# Side-chain swaps in a nanobody against a phage protein

The target was a phage protein, or possibly one domain of it: MAELKNTITSVESTVKVTSKIKESTNLEGTVDIEKDGMKQTVLTISCNLTQNTVANVQTYPTNPNNMQLFFDNQEAAEAEVEKFRKIAKEKGKGLNCFVF

The starting binder was a 123-residue nanobody: QVQLQESGGGLVQAGDSLRLSCAASGRTISDYWVGWFRQAPGKEREFVAASARSTDYADSVKGRFTISRNNAKNTVYLQMNSLKPEDTAVYYCVAVDASIGYYGGGGGSEPYWGQGTQVTVSS

In silico complex, binder last:
Amino acid sequence: MAELKNTITSVESTVKVTSKIKESTNLEGTVDIEKDGMKQTVLTISCNLTQNTVANVQTYPTNPNNMQLFFDNQEAAEAEVEKFRKIAKEKGKGLNCFVF
Amino acid sequence: QVQLQESGGGLVQAGDSLRLSCAASGRTISDYWVGWFRQAPGKEREFVAASARSTDYADSVKGRFTISRNNAKNTVYLQMNSLKPEDTAVYYCVAVDASIGYYGGGGGSEPYWGQGTQVTVSS
């Protein structure tokens, strides 16, 4: 049986050593449209989730030559981006990262 | 690029109400998704409210805080009712450019932050 008591007997500067861990997760995806047996990627999608901040889902067109293919199927293509956003939002909760 | 300036913070008592404003300049706020974050001393910045594709609130403020905007005044608001001591923090406005189309823009928007306004709720 032992008791531990703290006794301060001198005046010295206190030293504290600390560290921080900051997590991030990068999500990537694509939107593909198949027409007449040919598949084309019309967008790439990314979202970088970092702890304790905000993130946005970014999209990048892949090729100006498939612009009309995207706009002809715009509602469905954008719905795929929104599926990606929902996944990003769910993963962001674990990082205290709000996804717009 | 958008610049954001918060105002309306102050010292209030528990149970009081306070309305924060976030005035935008340089760009029209109607083109942006907007939100509020807060940071208490010694803590990480945390989500409070957002007005984007939907309106979202942190669980700790649901039913007490309301985000809104006045596009004609280029301003975002946070109405804070039934304030509690744990609401004490610096409150930040944040905006993300929502006008960048899926196909035409490329690059996506980084978030733009205001400088913050202090809210202190005494017991």

The target site combined strand residues (Val54, Gln58, Thr59, Phe98), loop residues (Asn56, Phe100) and helical residues (Phe71, Glu78, Arg85, Lys89). The nanobody met it with its framework and all three binding loops, CDR1 to CDR3.

All structures were modelled, and every verdict on binding is a prediction from those models, never a measurement. Numbering is sequential along each chain and follows no antibody scheme. Residues belong to the binder unless assigned to the target. Each design was built on the current lead, the best sequence up to that point.

## Design 1: p.Gly101Ser

Gly101, in CDR3, grazed target Thr59. The swap left the predicted hold tighter than that of the starting binder, and was kept. Serine made no steady contact, so its benefit had no direct explanation, although Arg45 gained a hydrogen bond to the backbone of target Asn52.

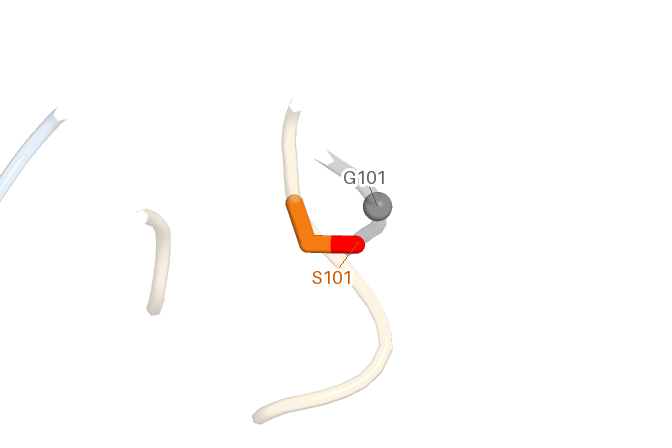
The p.Gly101Ser swap, with the old residue gray and the new orange; target residues, blue in these close-ups, are too distant to appear. Here and below, any dashes link polar atoms that lie close in one sampled model; the text counts only contacts that most of the models share.

## Design 2: p.Gly107Asp

The backbone of Gly107, in CDR3, hydrogen-bonded to target Val57 and Gln58. Under this swap, predicted binding was worse. Aspartate lost both bonds and the binder shifted. Glycine can adopt backbone angles that other residues resist, and this loop may have needed them.

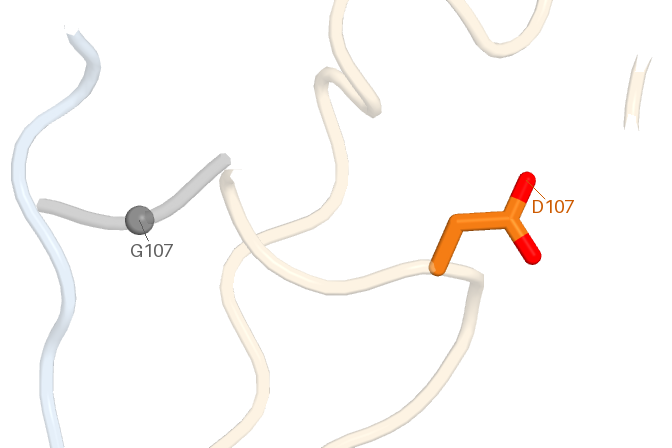
The p.Gly107Asp swap, with no target residue near enough to draw.

## Design 3: p.Gly105Ile, p.Gly106Ala and p.Gly108Asp

These CDR3 glycines made backbone hydrogen bonds: Gly105 to target Arg85, Gly106 to target Thr59, and Gly108 to target Asn56 and Gln58. What the swaps produced was weaker predicted binding. Ala106 reached target Tyr60, but those bonds vanished and the pose moved. Added side chains probably disturbed the loop, though no single swap could be blamed.

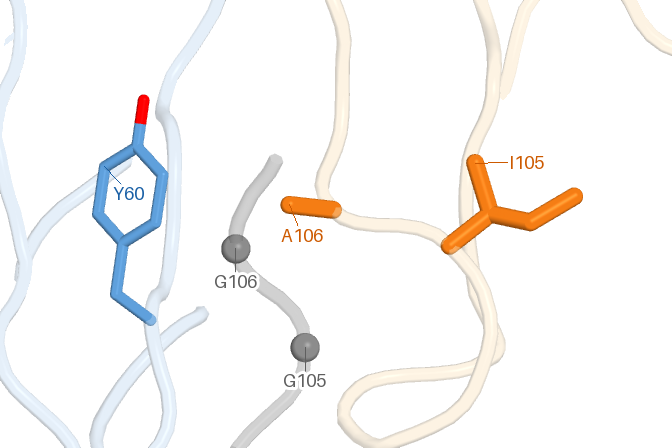
The p.Gly105Ile and p.Gly106Ala swaps, with target Tyr60.

## Design 4: p.Val94Ile

Val94, at the base of CDR3, rested against target Val54. The swap left the modelled grip looser than the current lead's. Isoleucine kept that contact, but Glu44 and Arg45 lost hydrogen bonds to target Asn52. The extra carbon may have crowded a snug spot.

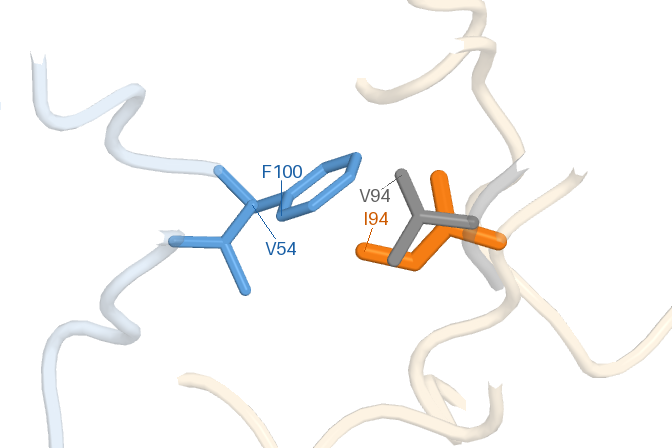
The p.Val94Ile swap, with target Val54 and Phe100.

## Design 5: p.Trp33Tyr

In the current lead, Trp33 of CDR1 lay against target Phe100. With tyrosine, predicted binding was better, and this design took the lead. The binder shifted, Tyr33 touched both Asn56 and Phe100 of the target, and Val96 also reached target Asn56. A smaller aromatic ring with a polar tip plausibly suited this mixed surface.

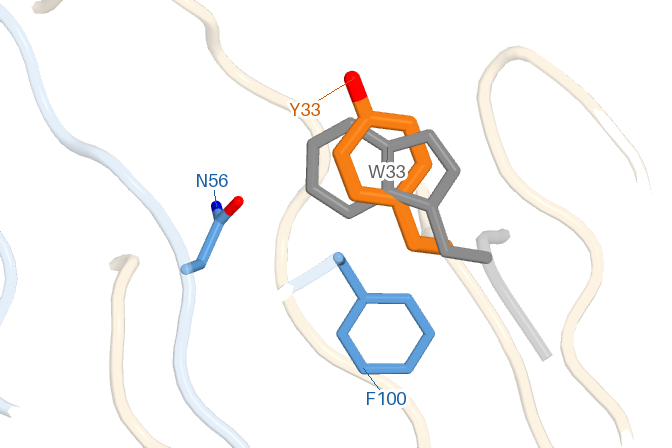
The p.Trp33Tyr swap, with target Asn56 and Phe100.

## Design 6: p.Tyr33Ser

Tyr33 spanned target Asn56 and Phe100. The swap produced weaker computed binding. Serine retained only the contact with target Phe100, suggesting that a hydroxyl without the ring was too short to cover both.

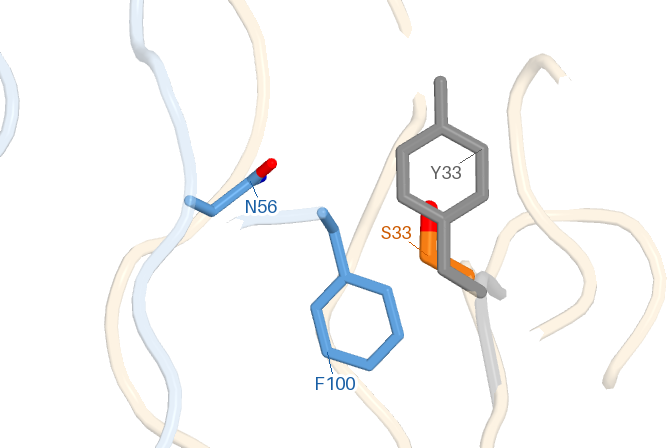
The p.Tyr33Ser swap, with target Asn56 and Phe100.

## Design 7: p.Asp56Glu

Asp56, in CDR2, only brushed target Lys89 and Phe98. The swap left the predicted hold about as it was, and was set aside. The longer glutamate formed a salt bridge with that lysine and leaned on the phenylalanine. Val94 lost target Val54, however, perhaps offsetting the gain.

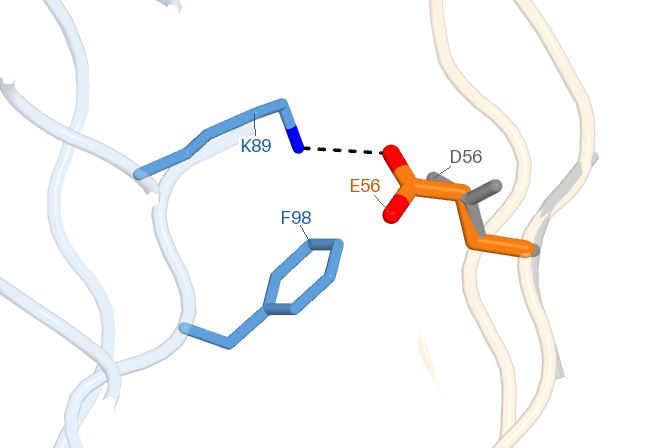
The p.Asp56Glu swap, with target Lys89 and Phe98.

## Design 8: p.Ile100Leu

Ile100, in CDR3, had slight contact with target Thr59. Under the swap, modelled binding was essentially unaffected, and the lead stood. Leucine made no lasting contact, while Tyr102 gained a hydrogen bond to target Glu78. Position 100 seemed peripheral.

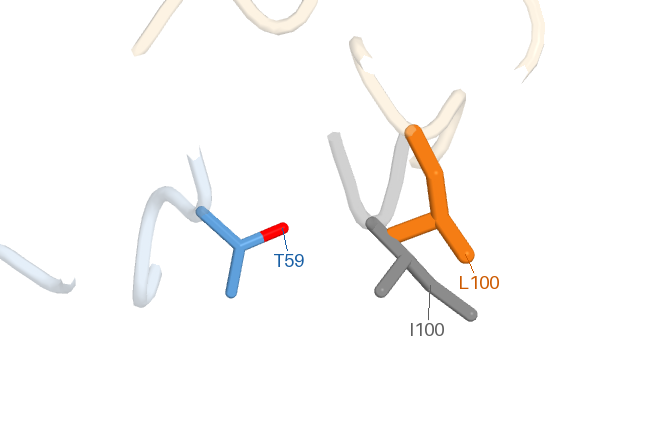
The p.Ile100Leu swap, with target Thr59.

## Design 9: p.Tyr33Ile, p.Ala52Val and p.Asp97Trp

Tyr33 touched target Asn56 and Phe100, Ala52 of CDR2 grazed target Phe100, and the backbone of CDR3's Asp97 bonded to target Asn56. Together the swaps produced far weaker predicted binding. Trp97 added a backbone bond to target Gln58, but Ile33 lost target Asn56, and Glu44 and Arg45 lost hydrogen bonds. Removing the ring probably contributed, though its share was not isolated.

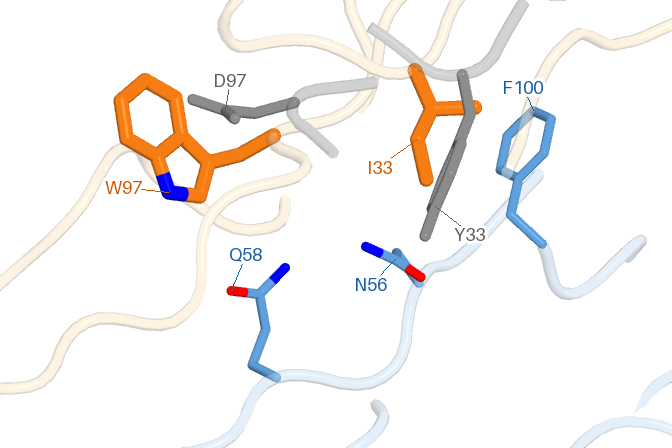
The p.Tyr33Ile and p.Asp97Trp swaps, with target Asn56, Gln58 and Phe100.

## Design 10: p.Gly35Ala

Gly35, in CDR1, sat at the edge of target Phe100. The swap left the expected hold much the same, and was not kept. The new methyl group met that ring while Ala50 lost it, so one contact apparently replaced another.

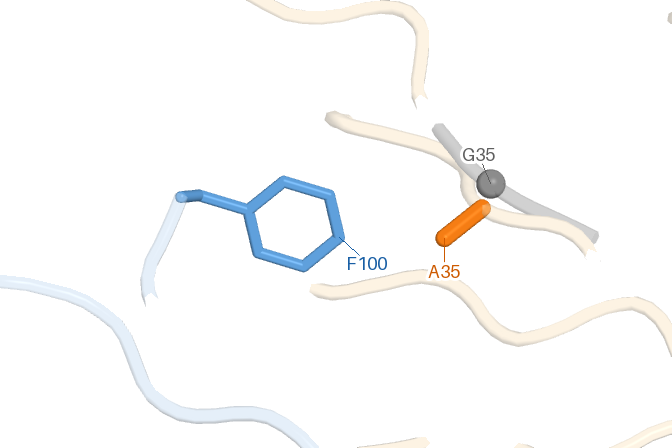
The p.Gly35Ala swap, with target Phe100.

## Design 11: p.Ala52Gly, p.Ile100Pro and p.Ser101Gly

All three contacts were faint: Ala52 with target Phe100, Ile100 with target Thr59, and Ser101 with target Thr59, Tyr60 and Pro61. Under these swaps, predicted binding hardly changed, and the lead stood. Gly101 bonded backbone to backbone with target Thr59, while Phe37 lost target Phe98 and Arg53 lost its bond to target Phe100. Gains and losses may have cancelled.

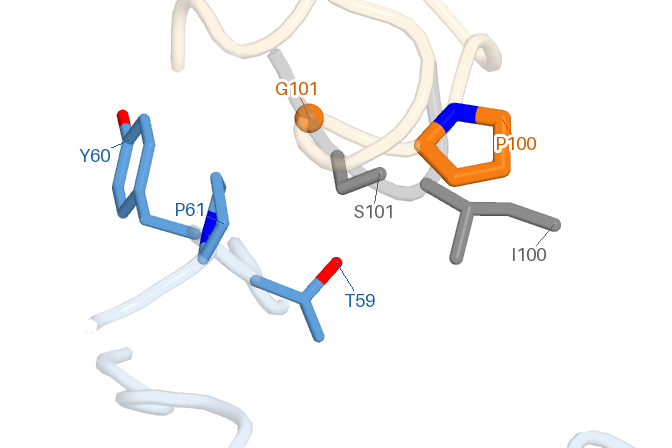
The p.Ile100Pro and p.Ser101Gly swaps, with target Thr59, Tyr60 and Pro61.

## Design 12: p.Thr55Asn

Thr55, in CDR2, had no regular partner on the target. The swap produced practically unaltered computed binding, and was set aside. Asparagine found no partner either, as might be expected outside the interface.

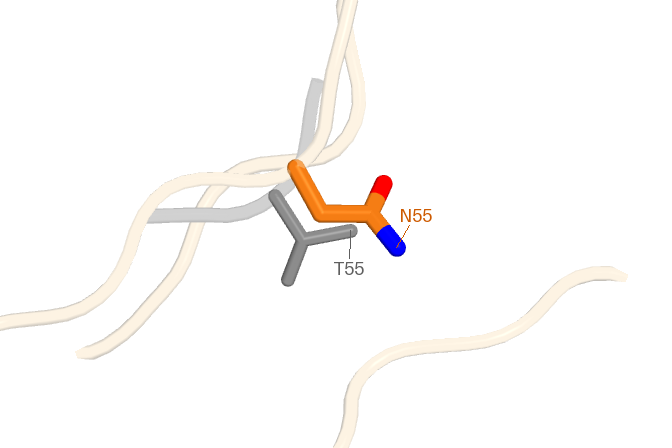
The p.Thr55Asn swap, with no target residue within drawing range.

## Design 13: p.Val94Met

Val94 still lay against target Val54. Methionine left the predicted hold far looser. It contacted target Phe100 instead, and both Ala50 and Arg53 lost their contacts with that residue. As with isoleucine, a larger side chain seemed to disrupt neighbouring interactions.

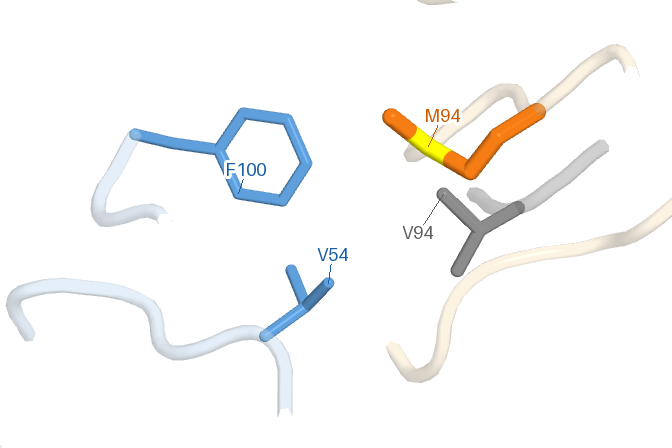
The p.Val94Met swap, with target Val54 and Phe100.

## Design 14: p.Tyr33Arg

Tyr33 covered target Asn56 and Phe100. Under this swap, modelled binding was much worse. Arginine kept only the latter contact and placed positive charge near target Arg85. Repulsion probably compounded the loss of the ring.

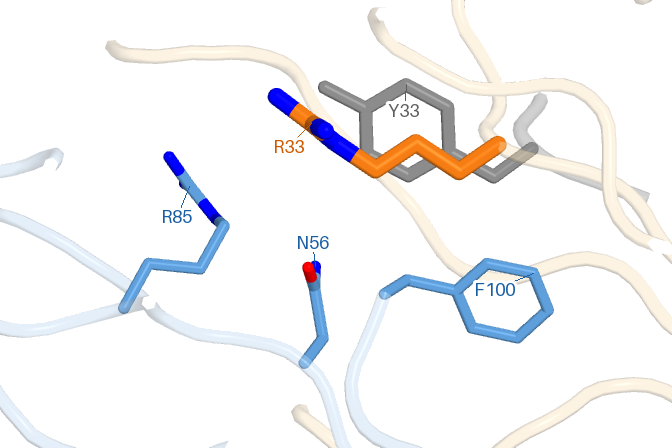
The p.Tyr33Arg swap, with target Asn56, Arg85 and Phe100.

## Design 15: p.Thr55Asn, p.Asp56Glu and p.Ile100Leu

Thr55 made no steady contact, Asp56 skimmed target Lys89 and Phe98, and Ile100 skimmed target Thr59. Combined, the swaps produced tighter predicted binding, and all were carried forward.

Glu56 again paired with target Lys89 and met target Phe98, while Asn55 and Leu100 had no stable partners. Ser101, Tyr102 and Tyr103 gained hydrogen bonds to target Thr59, Glu78 and Gln74, respectively. Each swap had been roughly neutral alone, so small effects may have added up.

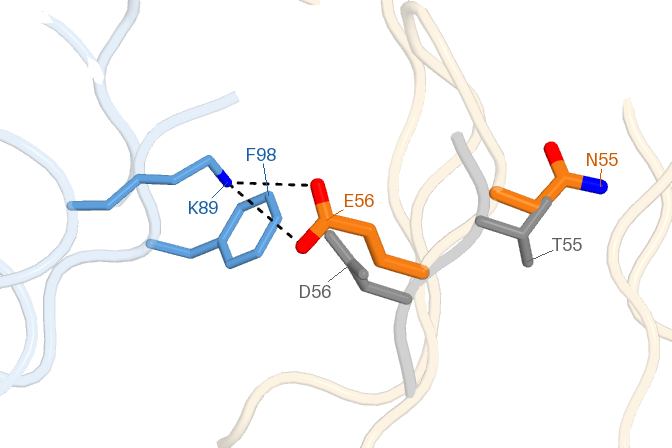
The p.Thr55Asn and p.Asp56Glu swaps, with target Lys89 and Phe98.

## Design 16: p.Arg53Lys, p.Asp97Asn and p.Ser109Arg

Arg53, in CDR2, bonded to the backbone of target Phe100 and lay against target Arg85 despite their like charges. In CDR3, Asp97's backbone bonded to target Asn56, and Ser109 touched target Gln58. The swaps left the predicted hold far looser than the current lead's.

Lys53 gained a salt bridge with target Glu82 but lost the bond to target Phe100. Arg109 bonded to target Tyr60, while Gly107 and Tyr103 lost hydrogen bonds. Those losses, or extra positive charge, may have outweighed the gains, but the swaps were not tested separately.

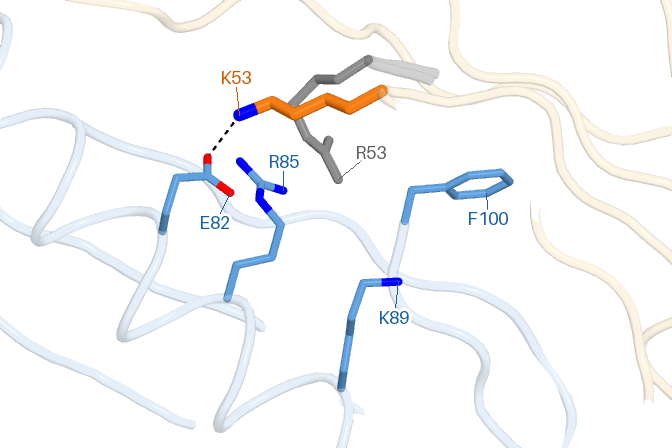
The p.Arg53Lys swap, with target Glu82, Arg85, Lys89 and Phe100.

## Design 17: p.Val34Ser

Val34, in CDR1, made only glancing contact with target Phe100. With serine, predicted binding was worse. That contact persisted, and Tyr103 lost its bond to target Gln74. Local contacts offered no explanation, though valine may have supported the loop from within.

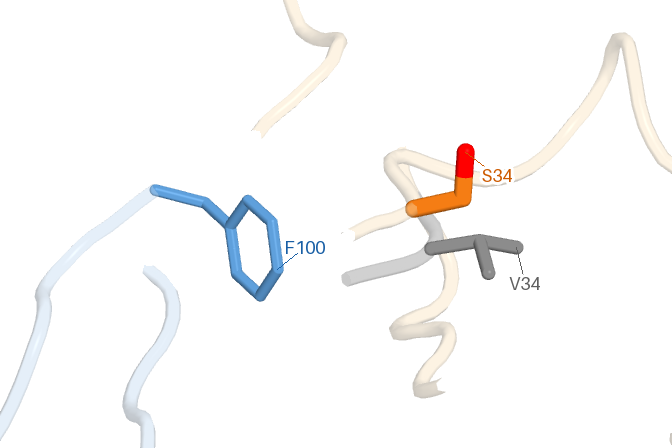
The p.Val34Ser swap, with target Phe100.

## The final lead and the target's preferences

The best overall was design 15: QVQLQESGGGLVQAGDSLRLSCAASGRTISDYYVGWFRQAPGKEREFVAASARSNEYADSVKGRFTISRNNAKNTVYLQMNSLKPEDTAVYYCVAVDASLSYYGGGGGSEPYWGQGTQVTVSS

It carried p.Trp33Tyr, p.Thr55Asn, p.Asp56Glu, p.Ile100Leu and p.Gly101Ser. Its predicted binding was far better than the starting binder's, and its interface was modelled with confidence.

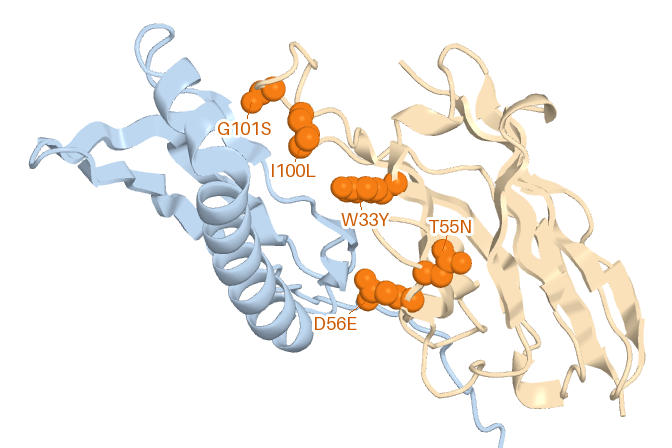
The final complex, with the target pale blue, the binder pale orange and the changed side chains as orange spheres.

The predictions favored close nonpolar cover for three target residues: Val54 (from binder Phe37, Val94, Pro111 and Trp113), Phe98 (from binder Phe37, Phe47 and Ala50) and Phe100 (from binder Tyr33, Ala50 and Val96). Tyrosine was the preferred residue tried at position 33, where it also reached target Asn56, and compact valine was preferred at 94.

On the helices, the favored design placed Tyr102 and Tyr103 against target Phe71, with hydrogen bonds to target Glu78 and Gln74. Glu56 reached target Lys89, although it helped only in combination. Arg53 and the backbones of Asp97 and Gly107 supplied further hydrogen bonds, while positions 35, 55 and 100 tolerated modest changes.

The predictions disfavored replacing the CDR3 glycines from 105 to 108, enlarging position 94, putting serine at 34, and removing the ring at 33, especially in exchange for a positive charge near target Arg85.